User: The target is a PEGA domain protein from Thermaceae: MLLGGLGLWWRGRAPDPARPTLYPVEFRLEPPGPRASVAVLEAPEGSQMPVGVELAEVPGVVVFDRPGVYRIRVRVPGRVPVESLIEVPSPGGVSIHLR

The starting nanobody, numbered sequentially, is: EVQLQASGGGLVQAGGSLRLSCAASGRTSSILITAWFRQAPGKEREFVTAISRDQPWTSYTDSVKGRFTISRDNAKNTVYLEMNSLKPEDTAVYYCATLTKLPPGRNIQRANYDYWGQGTQVTVSS

In silico complex, binder last:
Amino acid sequence: MLLGGLGLWWRGRAPDPARPTLYPVEFRLEPPGPRASVAVLEAPEGSQMPVGVELAEVPGVVVFDRPGVYRIRVRVPGRVPVESLIEVPSPGGVSIHLR
Amino acid sequence: EVQLQASGGGLVQAGGSLRLSCAASGRTSSILITAWFRQAPGKEREFVTAISRDQPWTSYTDSVKGRFTISRDNAKNTVYLEMNSLKPEDTAVYYCATLTKLPPGRNIQRANYDYWGQGTQVTVSS
């Protein structure tokens, strides 16, 4: 059962739309050293993350707007991009194995 | 608008400890993330750690993990940085900063923080 399934946190209170839930994911690159960009190729329903564009540099912590499974692309300039599926939340972060 | 005041810096021997404070005033309920950055002389400002105002998550740069702890007291609108096992390479001016807007897909370590405090000097002698 996922967090929030009982609804007790929401009892008597509406969500504050000015206070978005943030889902940080730490990205690590293997081997370490290069910098890469991340694009979201597919996002779970309800996500408003831009799709198909380079969003953020990694390694580092990138913020996602919804829980679920994302298909991402990680690109180091001059190398073949790596695609991966990641699940959010990911409290231990993700390691992307470069080619 | 948000105003930030960082304090608690000083001179300490290697292996020692300091606690920094970042007191916020103004429209503090708009804050999403508070972060600490540091800048050593002649170097670029670098991210150290961040905490969400309302959610149970924190982030640390690798060089401080296990030694530094960020915490918050939202009733006082204050964020703290406990620095333990200090090393000479931790010597820097420490700045606190806040984000009040964070579009999805942004890297929080490289985001444009919209409010900044004045720095507080931390000097770790060997």

Reply: All structures and outcomes here are computed, with each predicted complex scored at its interface rather than measured.

User: The first step makes Ile33Leu and Gln109Leu in the binder. Ile33, in CDR1, rests against target Leu22, while Gln109, in CDR3, grazes target Pro59, Gly60 and Val61. What happens?

Reply: The variant is far inferior by the score, so the start remains the running best. No reliable binding pose emerges, leaving no contacts to explain the drop.

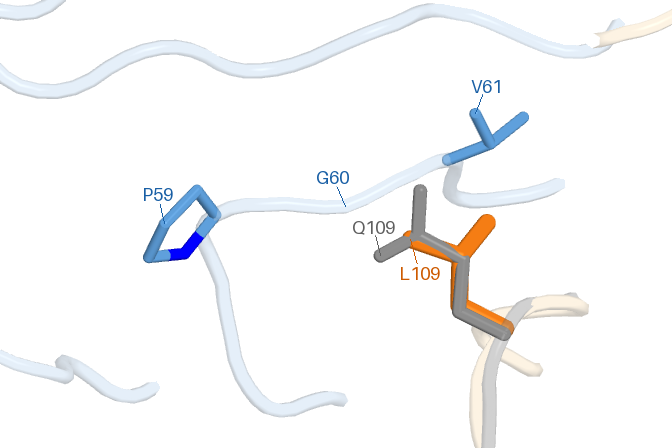
Gln109Leu beside target Pro59, Gly60 and Val61, with the old side chain gray, the new one orange and target residues blue. Only one of the repeated predictions is pictured each time, with dashes for its possible hydrogen bonds; some don't hold up in repeat predictions, and the text doesn't count them.

User: What about Ser30Tyr with Asn107Phe? Ser30 brushes target Arg19, and Asn107 hydrogen-bonds to target Glu57's backbone.

Reply: By the score, this is far inferior, and its placement is uncertain. Phenylalanine's side chain cannot make asparagine's hydrogen bond, though either bulky ring could be responsible.

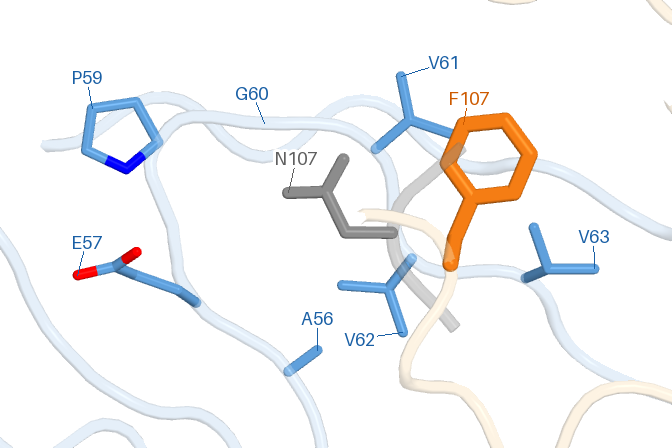
Asn107Phe near target Glu57 and Pro59 through Val63.

User: And Ser29Asp with Asn107Val? Ser29's backbone hydrogen-bonds to target Arg19, and Asn107 has its bond to target Glu57.

Reply: It is also far inferior by the score, with no dependable pose. Both pairs that remove Asn107 fare alike, suggesting its amide matters, although neither isolates it.

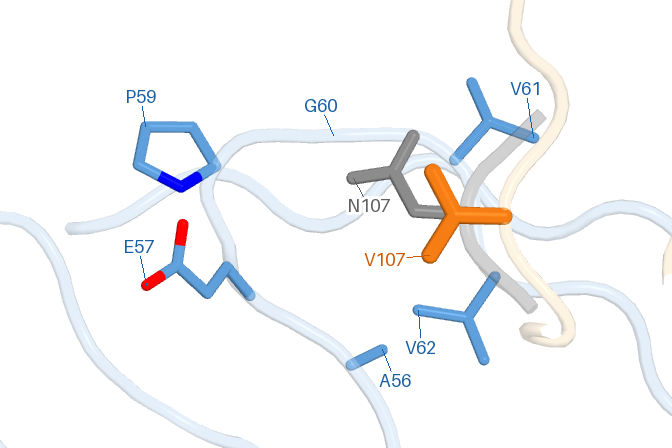
Asn107Val near target Glu57 and Pro59 through Val62.

User: Next is Arg106Gln alone. This CDR3 residue pairs backbone to backbone with target Val63.

Reply: The result is superior by the score and becomes the running best. Gln106 keeps the same backbone bond, so the contacts don't explain the gain. A smaller, neutral side chain may be easier to accommodate here.

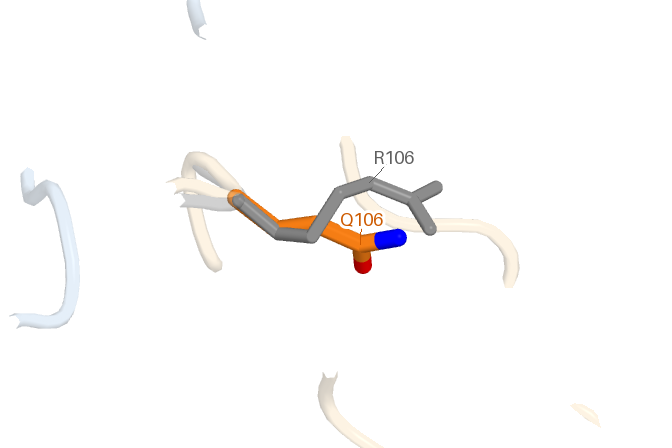
Arg106Gln, with no target residue close enough to draw.

User: How do Ser52Phe and Leu102Val fare? Ser52, in CDR2, has no lasting contact, while Leu102, in CDR3, lies against target Leu22 and Val63.

Reply: Together they are superior by the score, and both join the running best. Phe52 covers target Leu22 and Pro24, while Val102 retains leucine's partners. Binder Gln55 and Pro56 now reach target Trp9, and binder Trp57 meets target Val61. Burying more nonpolar surface probably helps, though the credit cannot be divided.

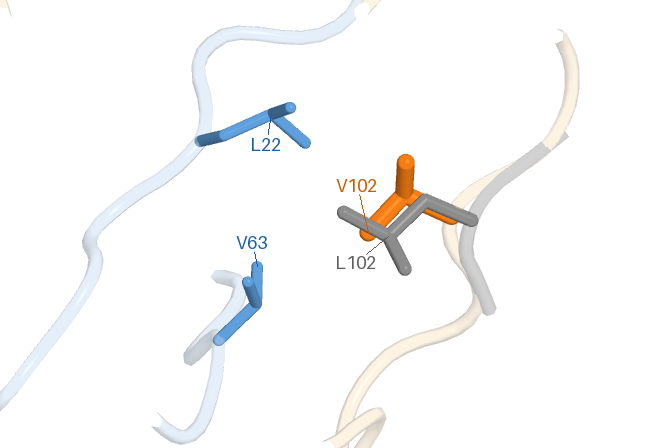
Leu102Val beside target Leu22 and Val63.

User: Now Ser29Thr and Arg53Val. Ser29 has its backbone bond to target Arg19, and Arg53, in CDR2, puts a like charge near that arginine.

Reply: The score is essentially level, so neither is kept. Thr29 preserves the bond, Val53 only skims target Arg19, and binder Gln55 and Pro56 leave target Trp9. Removing the apparent repulsion brings no net benefit in this pair.

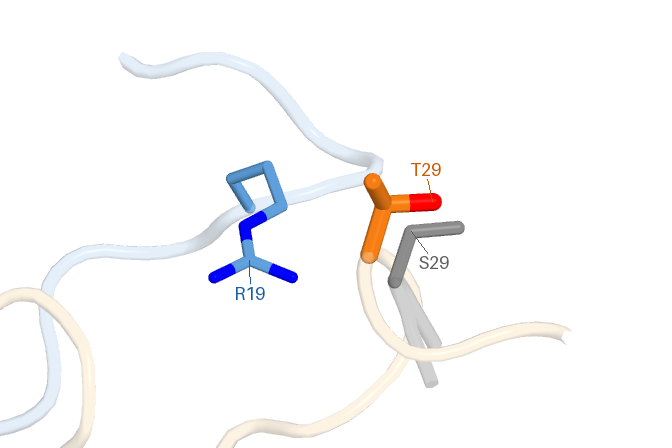
Ser29Thr beside target Arg19.

User: What of Gln55Ile with Arg110Gln? Gln55 touches target Trp9 and Leu22, hydrogen-bonding to the latter's backbone. Arg110, in CDR3, lies along target Glu57 in a salt bridge, near positively charged target Arg35.

Reply: These are comparable by the score, and the running best stands. Ile55 contacts target Trp9 and Pro24, while Gln110 hardly reaches either former neighbor. Binder Leu32 gains target Leu22, and binder Gln109 loses its packing on target Val61. New nonpolar contacts may offset the lost polar ones.

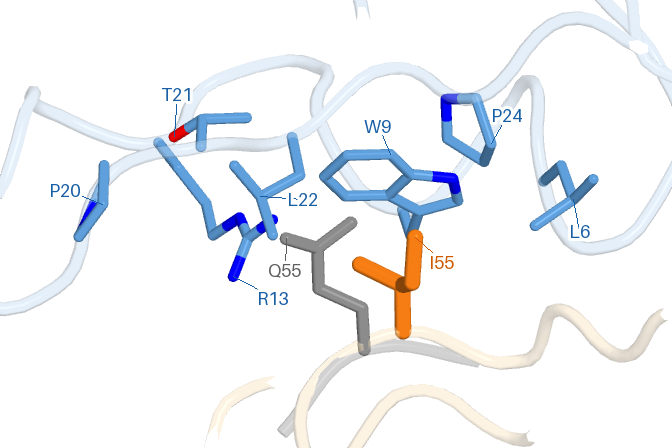
Gln55Ile near target Trp9, Leu22 and Pro24.

User: What does Ser59Glu do? Ser59, in CDR2, lightly touches target Val61.

Reply: It makes the design far inferior by the score. Glu59 packs against target Val61 but brings its negative charge close to target Glu26, so repulsion is the likely cause. Binder Ile31 also loses its backbone bond to target Arg19, and the contacts with target Trp9 disappear.

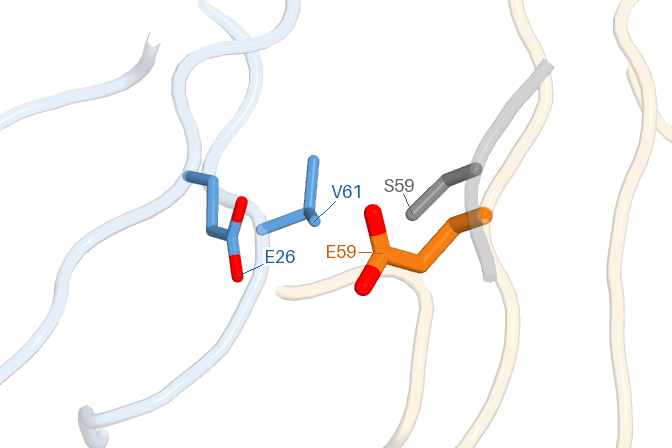
Ser59Glu beside target Glu26 and Val61.

User: And Ala111Val, at a CDR3 position with no consistent target contact?

Reply: The score hardly changes, and alanine stays. Val111 makes no regular contact either, which probably explains the tolerance. Elsewhere, binder Leu32 meets target Leu22 and binder Asn107 bonds to target Val61's backbone, while target Trp9 is released.

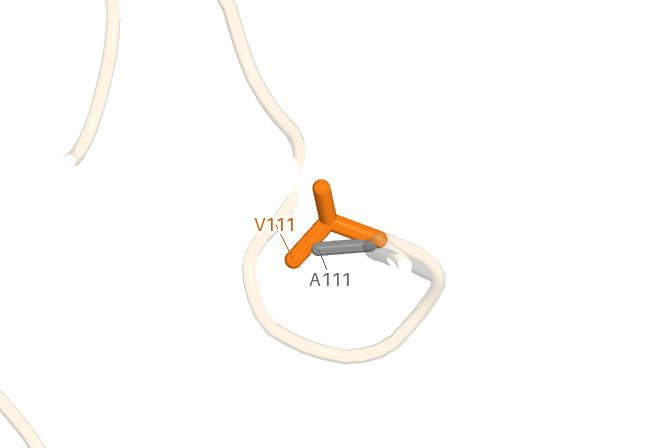
Ala111Val, with no target residue close enough to draw.

User: Next come Ser30Thr and Gly105Arg. Ser30 brushes target Arg19, and Gly105, in CDR3, shares a backbone hydrogen bond with target Val63.

Reply: The pair is far inferior by the score and yields no trustworthy pose. A long, charged side chain may fit poorly where glycine approaches the target strand, but Thr30 could contribute too.

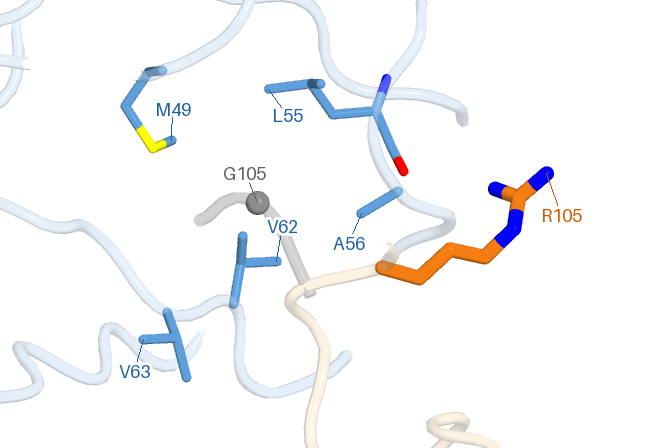
Gly105Arg laid onto the earlier design's pose, near target Met49, Leu55, Ala56, Val62 and Val63.

User: What about Gln55Val with Trp57Phe? Gln55 touches target Trp9 and Leu22 and bonds to the latter's backbone. Trp57, also in CDR2, covers target Pro24 and Val61.

Reply: This design is superior by the score and takes over as the running best. Val55 sits on target Pro24, and Phe57 keeps both of tryptophan's partners. Binder Leu32 gains target Leu22, binder Phe52 reaches target Val63, and binder Gln109 bonds to target Val61's backbone. Smaller nonpolar side chains may let the loops settle closer, outweighing the lost hydrogen bonds from positions 31 and 55 and the contacts with target Trp9.

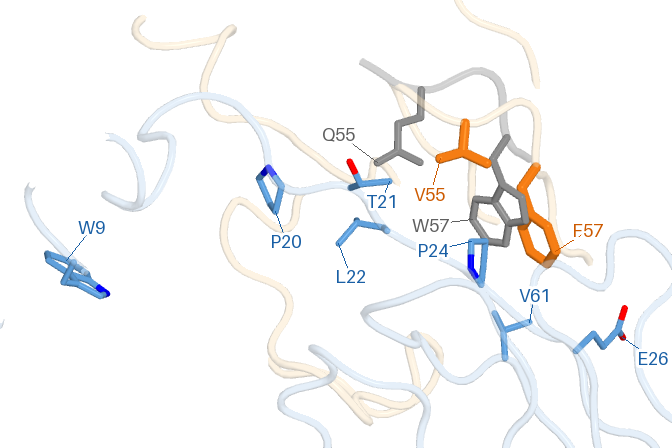
Gln55Val and Trp57Phe near target Trp9, Leu22, Pro24 and Val61.

User: Then Leu32Val and Arg110Trp? Leu32, in CDR1, contacts target Pro20 and Leu22, and Arg110 forms its salt bridge with target Glu57.

Reply: By the score they are inferior, and both are dropped. The shorter Val32 scarcely reaches target Leu22, while Trp110 lies against target Arg35 instead of Glu57. Losing packing and the salt bridge together may account for it.

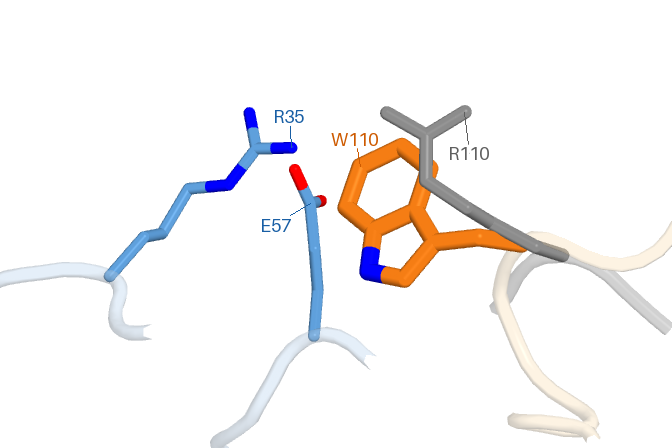
Arg110Trp beside target Arg35 and Glu57.

User: How about Phe52Tyr with Arg53Gln? Phe52 touches target Leu22, Pro24 and Val63, and Arg53 rests against target Arg19 despite their like charges.

Reply: The combination is inferior by the score. Tyr52 loses target Val63, and Gln53 only grazes target Arg19. Binder Leu32 and Val55 lose packing, although binder Ile31 and Ile33 regain contacts. Tyrosine's hydroxyl may suit this nonpolar patch poorly, but its effect is not isolated.

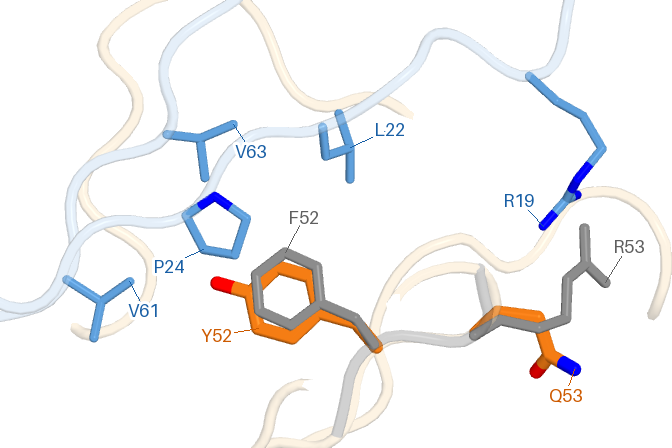
Phe52Tyr and Arg53Gln near target Arg19, Leu22, Pro24 and Val63.

User: What happens with Phe57Trp and Gln106Arg? Phe57 covers target Pro24 and Val61, and Gln106 pairs with target Val63's backbone.

Reply: Restoring these starting residues is far inferior by the score. Arg106 keeps the backbone bond, but Trp57 trades target Val61 for Pro91, and binder Gln109 loses both its packing and its bond to target Val61. The larger residues may unsettle the fit along that strand.

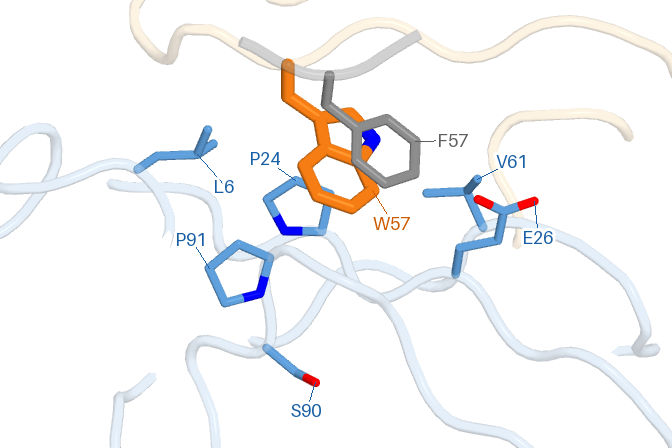
Phe57Trp near target Pro24, Val61 and Pro91.

User: And Gln106Tyr with Arg110Lys? Gln106 has that backbone bond to target Val63, and Arg110 has the salt bridge to target Glu57.

Reply: The design is far inferior by the score, and the pose moves. Tyr106 packs against target Met49 and Val63 without the backbone bond, while Lys110 finds no steady partner despite its charge. Binder Val102 and Pro104 lose contacts too, suggesting that CDR3 is displaced.

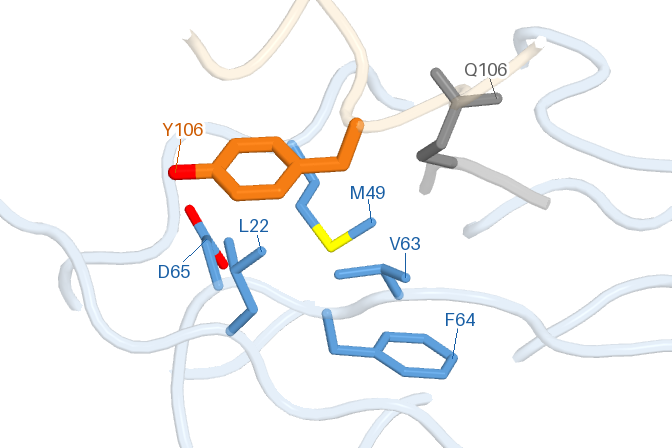
Gln106Tyr near target Met49, Val63 and Asp65.

User: Next are Val102Ile and Gln109Ala. Val102 touches target Leu22 and Val63. Gln109 lies against target Gly60 and Val61, bonding to the latter's backbone.

Reply: This pair is inferior by the score. Ile102 swaps target Val63 for Pro20, and Ala109 falls out of contact. Binder Pro103 reaches target Val63, but binder Pro104 leaves target Met49 and Asp65. Either extra bulk or the missing amide could disturb the loop.

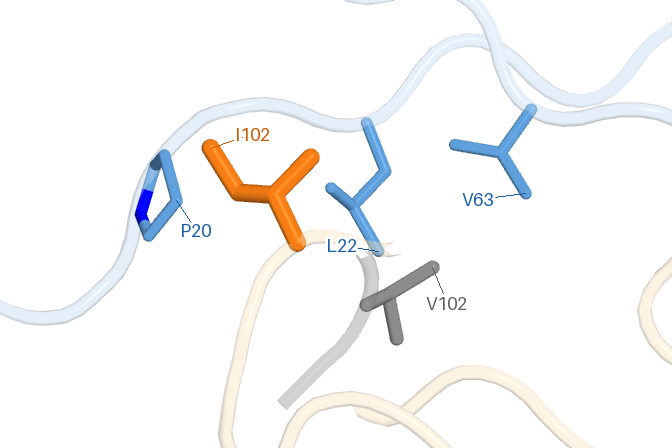
Val102Ile beside target Pro20, Leu22 and Val63.

User: What if Val102Ile comes with Gln109Leu, starting from those same contacts?

Reply: Again the outcome is inferior by the score. Both positions keep their packing partners, but Leu109 lacks glutamine's hydrogen bond, and new bonds from binder Asn107 to the backbone of target Pro59 and Val61 don't rescue it. Both variants add Ile102 and remove the amide, so the cause remains ambiguous.

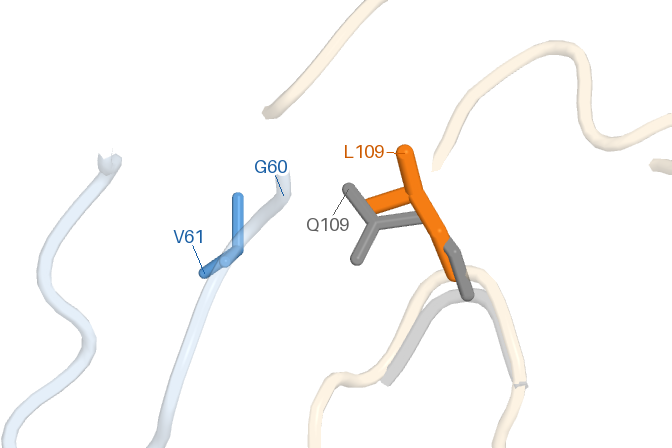
Gln109Leu beside target Gly60 and Val61.

User: What about Arg53Tyr with Arg110Ala? Arg53 rests on target Arg19, and Arg110 pairs with target Glu57.

Reply: They are far inferior by the score. Tyr53 packs against and hydrogen-bonds to target Arg19, which also gains a bond from binder Thr28 but loses its salt bridge with binder Asp54. Ala110 makes no stable contact. Giving up two salt bridges probably outweighs the new bonds.

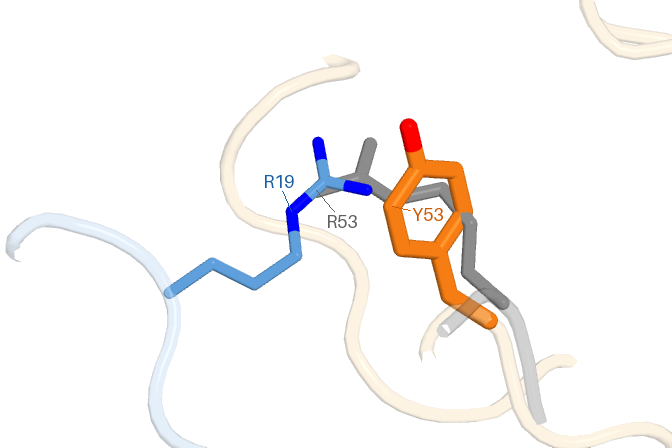
Arg53Tyr beside target Arg19, with the old binder laid onto the new pose.

User: And Val55Ile with Gly105Leu? Val55 sits on target Pro24, and Gly105 bonds to target Val63's backbone.

Reply: The score rates this as inferior. Both contacts persist, and Leu105 adds packing with target Val40, Met49, Leu55 and Ala56. However, binder Phe52 loses target Val63, binder Pro104 loses target Asp65, and binder Gln109 loses its bond to target Val61. Added bulk may push neighboring residues out of place.

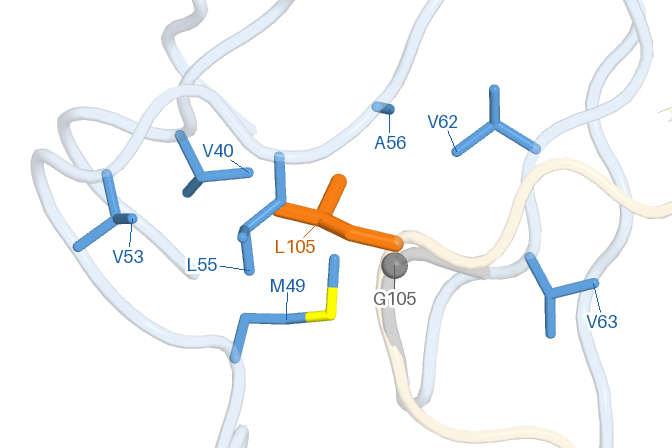
Gly105Leu among target Val40, Met49, Leu55, Ala56 and Val63.

User: Which design is best overall?

Reply: The one carrying Ser52Phe, Gln55Val, Trp57Phe, Leu102Val and Arg106Gln is far superior to the start by the score, with a confidently predicted interface: EVQLQASGGGLVQAGGSLRLSCAASGRTSSILITAWFRQAPGKEREFVTAIFRDVPFTSYTDSVKGRFTISRDNAKNTVYLEMNSLKPEDTAVYYCATLTKVPPGQNIQRANYDYWGQGTQVTVSS

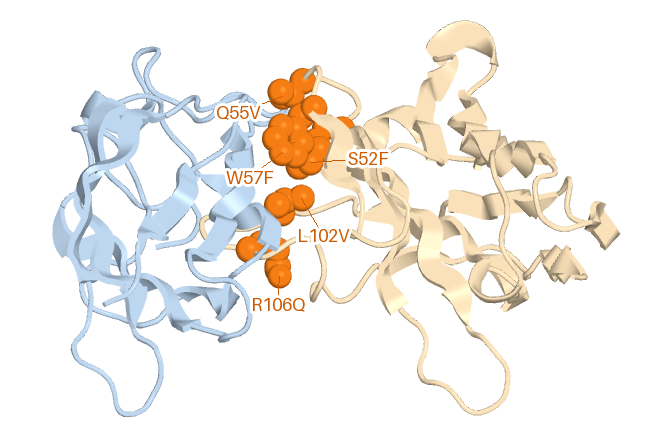
The final complex, with the target pale blue, the binder pale orange and side chains that differ from the start as orange spheres.

User: What does this target want from a binder?

Reply: The predictions favor close nonpolar coverage of target Leu22, Pro24, Val61 and Val63. The binder supplies it with phenylalanines at 52 and 57, compact valines at 55 and 102, and Leu32.

They also favor CDR3 running along the target's strand, with backbone bonds from binder Gly105 and Gln106 to target Val63, and from binder Ile108 to target Val61. Glutamine is preferred to arginine at 106. Glycine at 105 and the amides of Asn107 and Gln109 look worth keeping, though they are only replaced in paired substitutions.

Around this core, binder Asp54, Lys65 and Arg110 complement target Arg19, Glu26 and Glu57, respectively, although one variant loses the last salt bridge without a net cost. The predictions disfavor a negative charge at binder position 59, near target Glu26, and combinations that add bulk at 105 or 106, where extra contacts can come at the expense of the surrounding fit.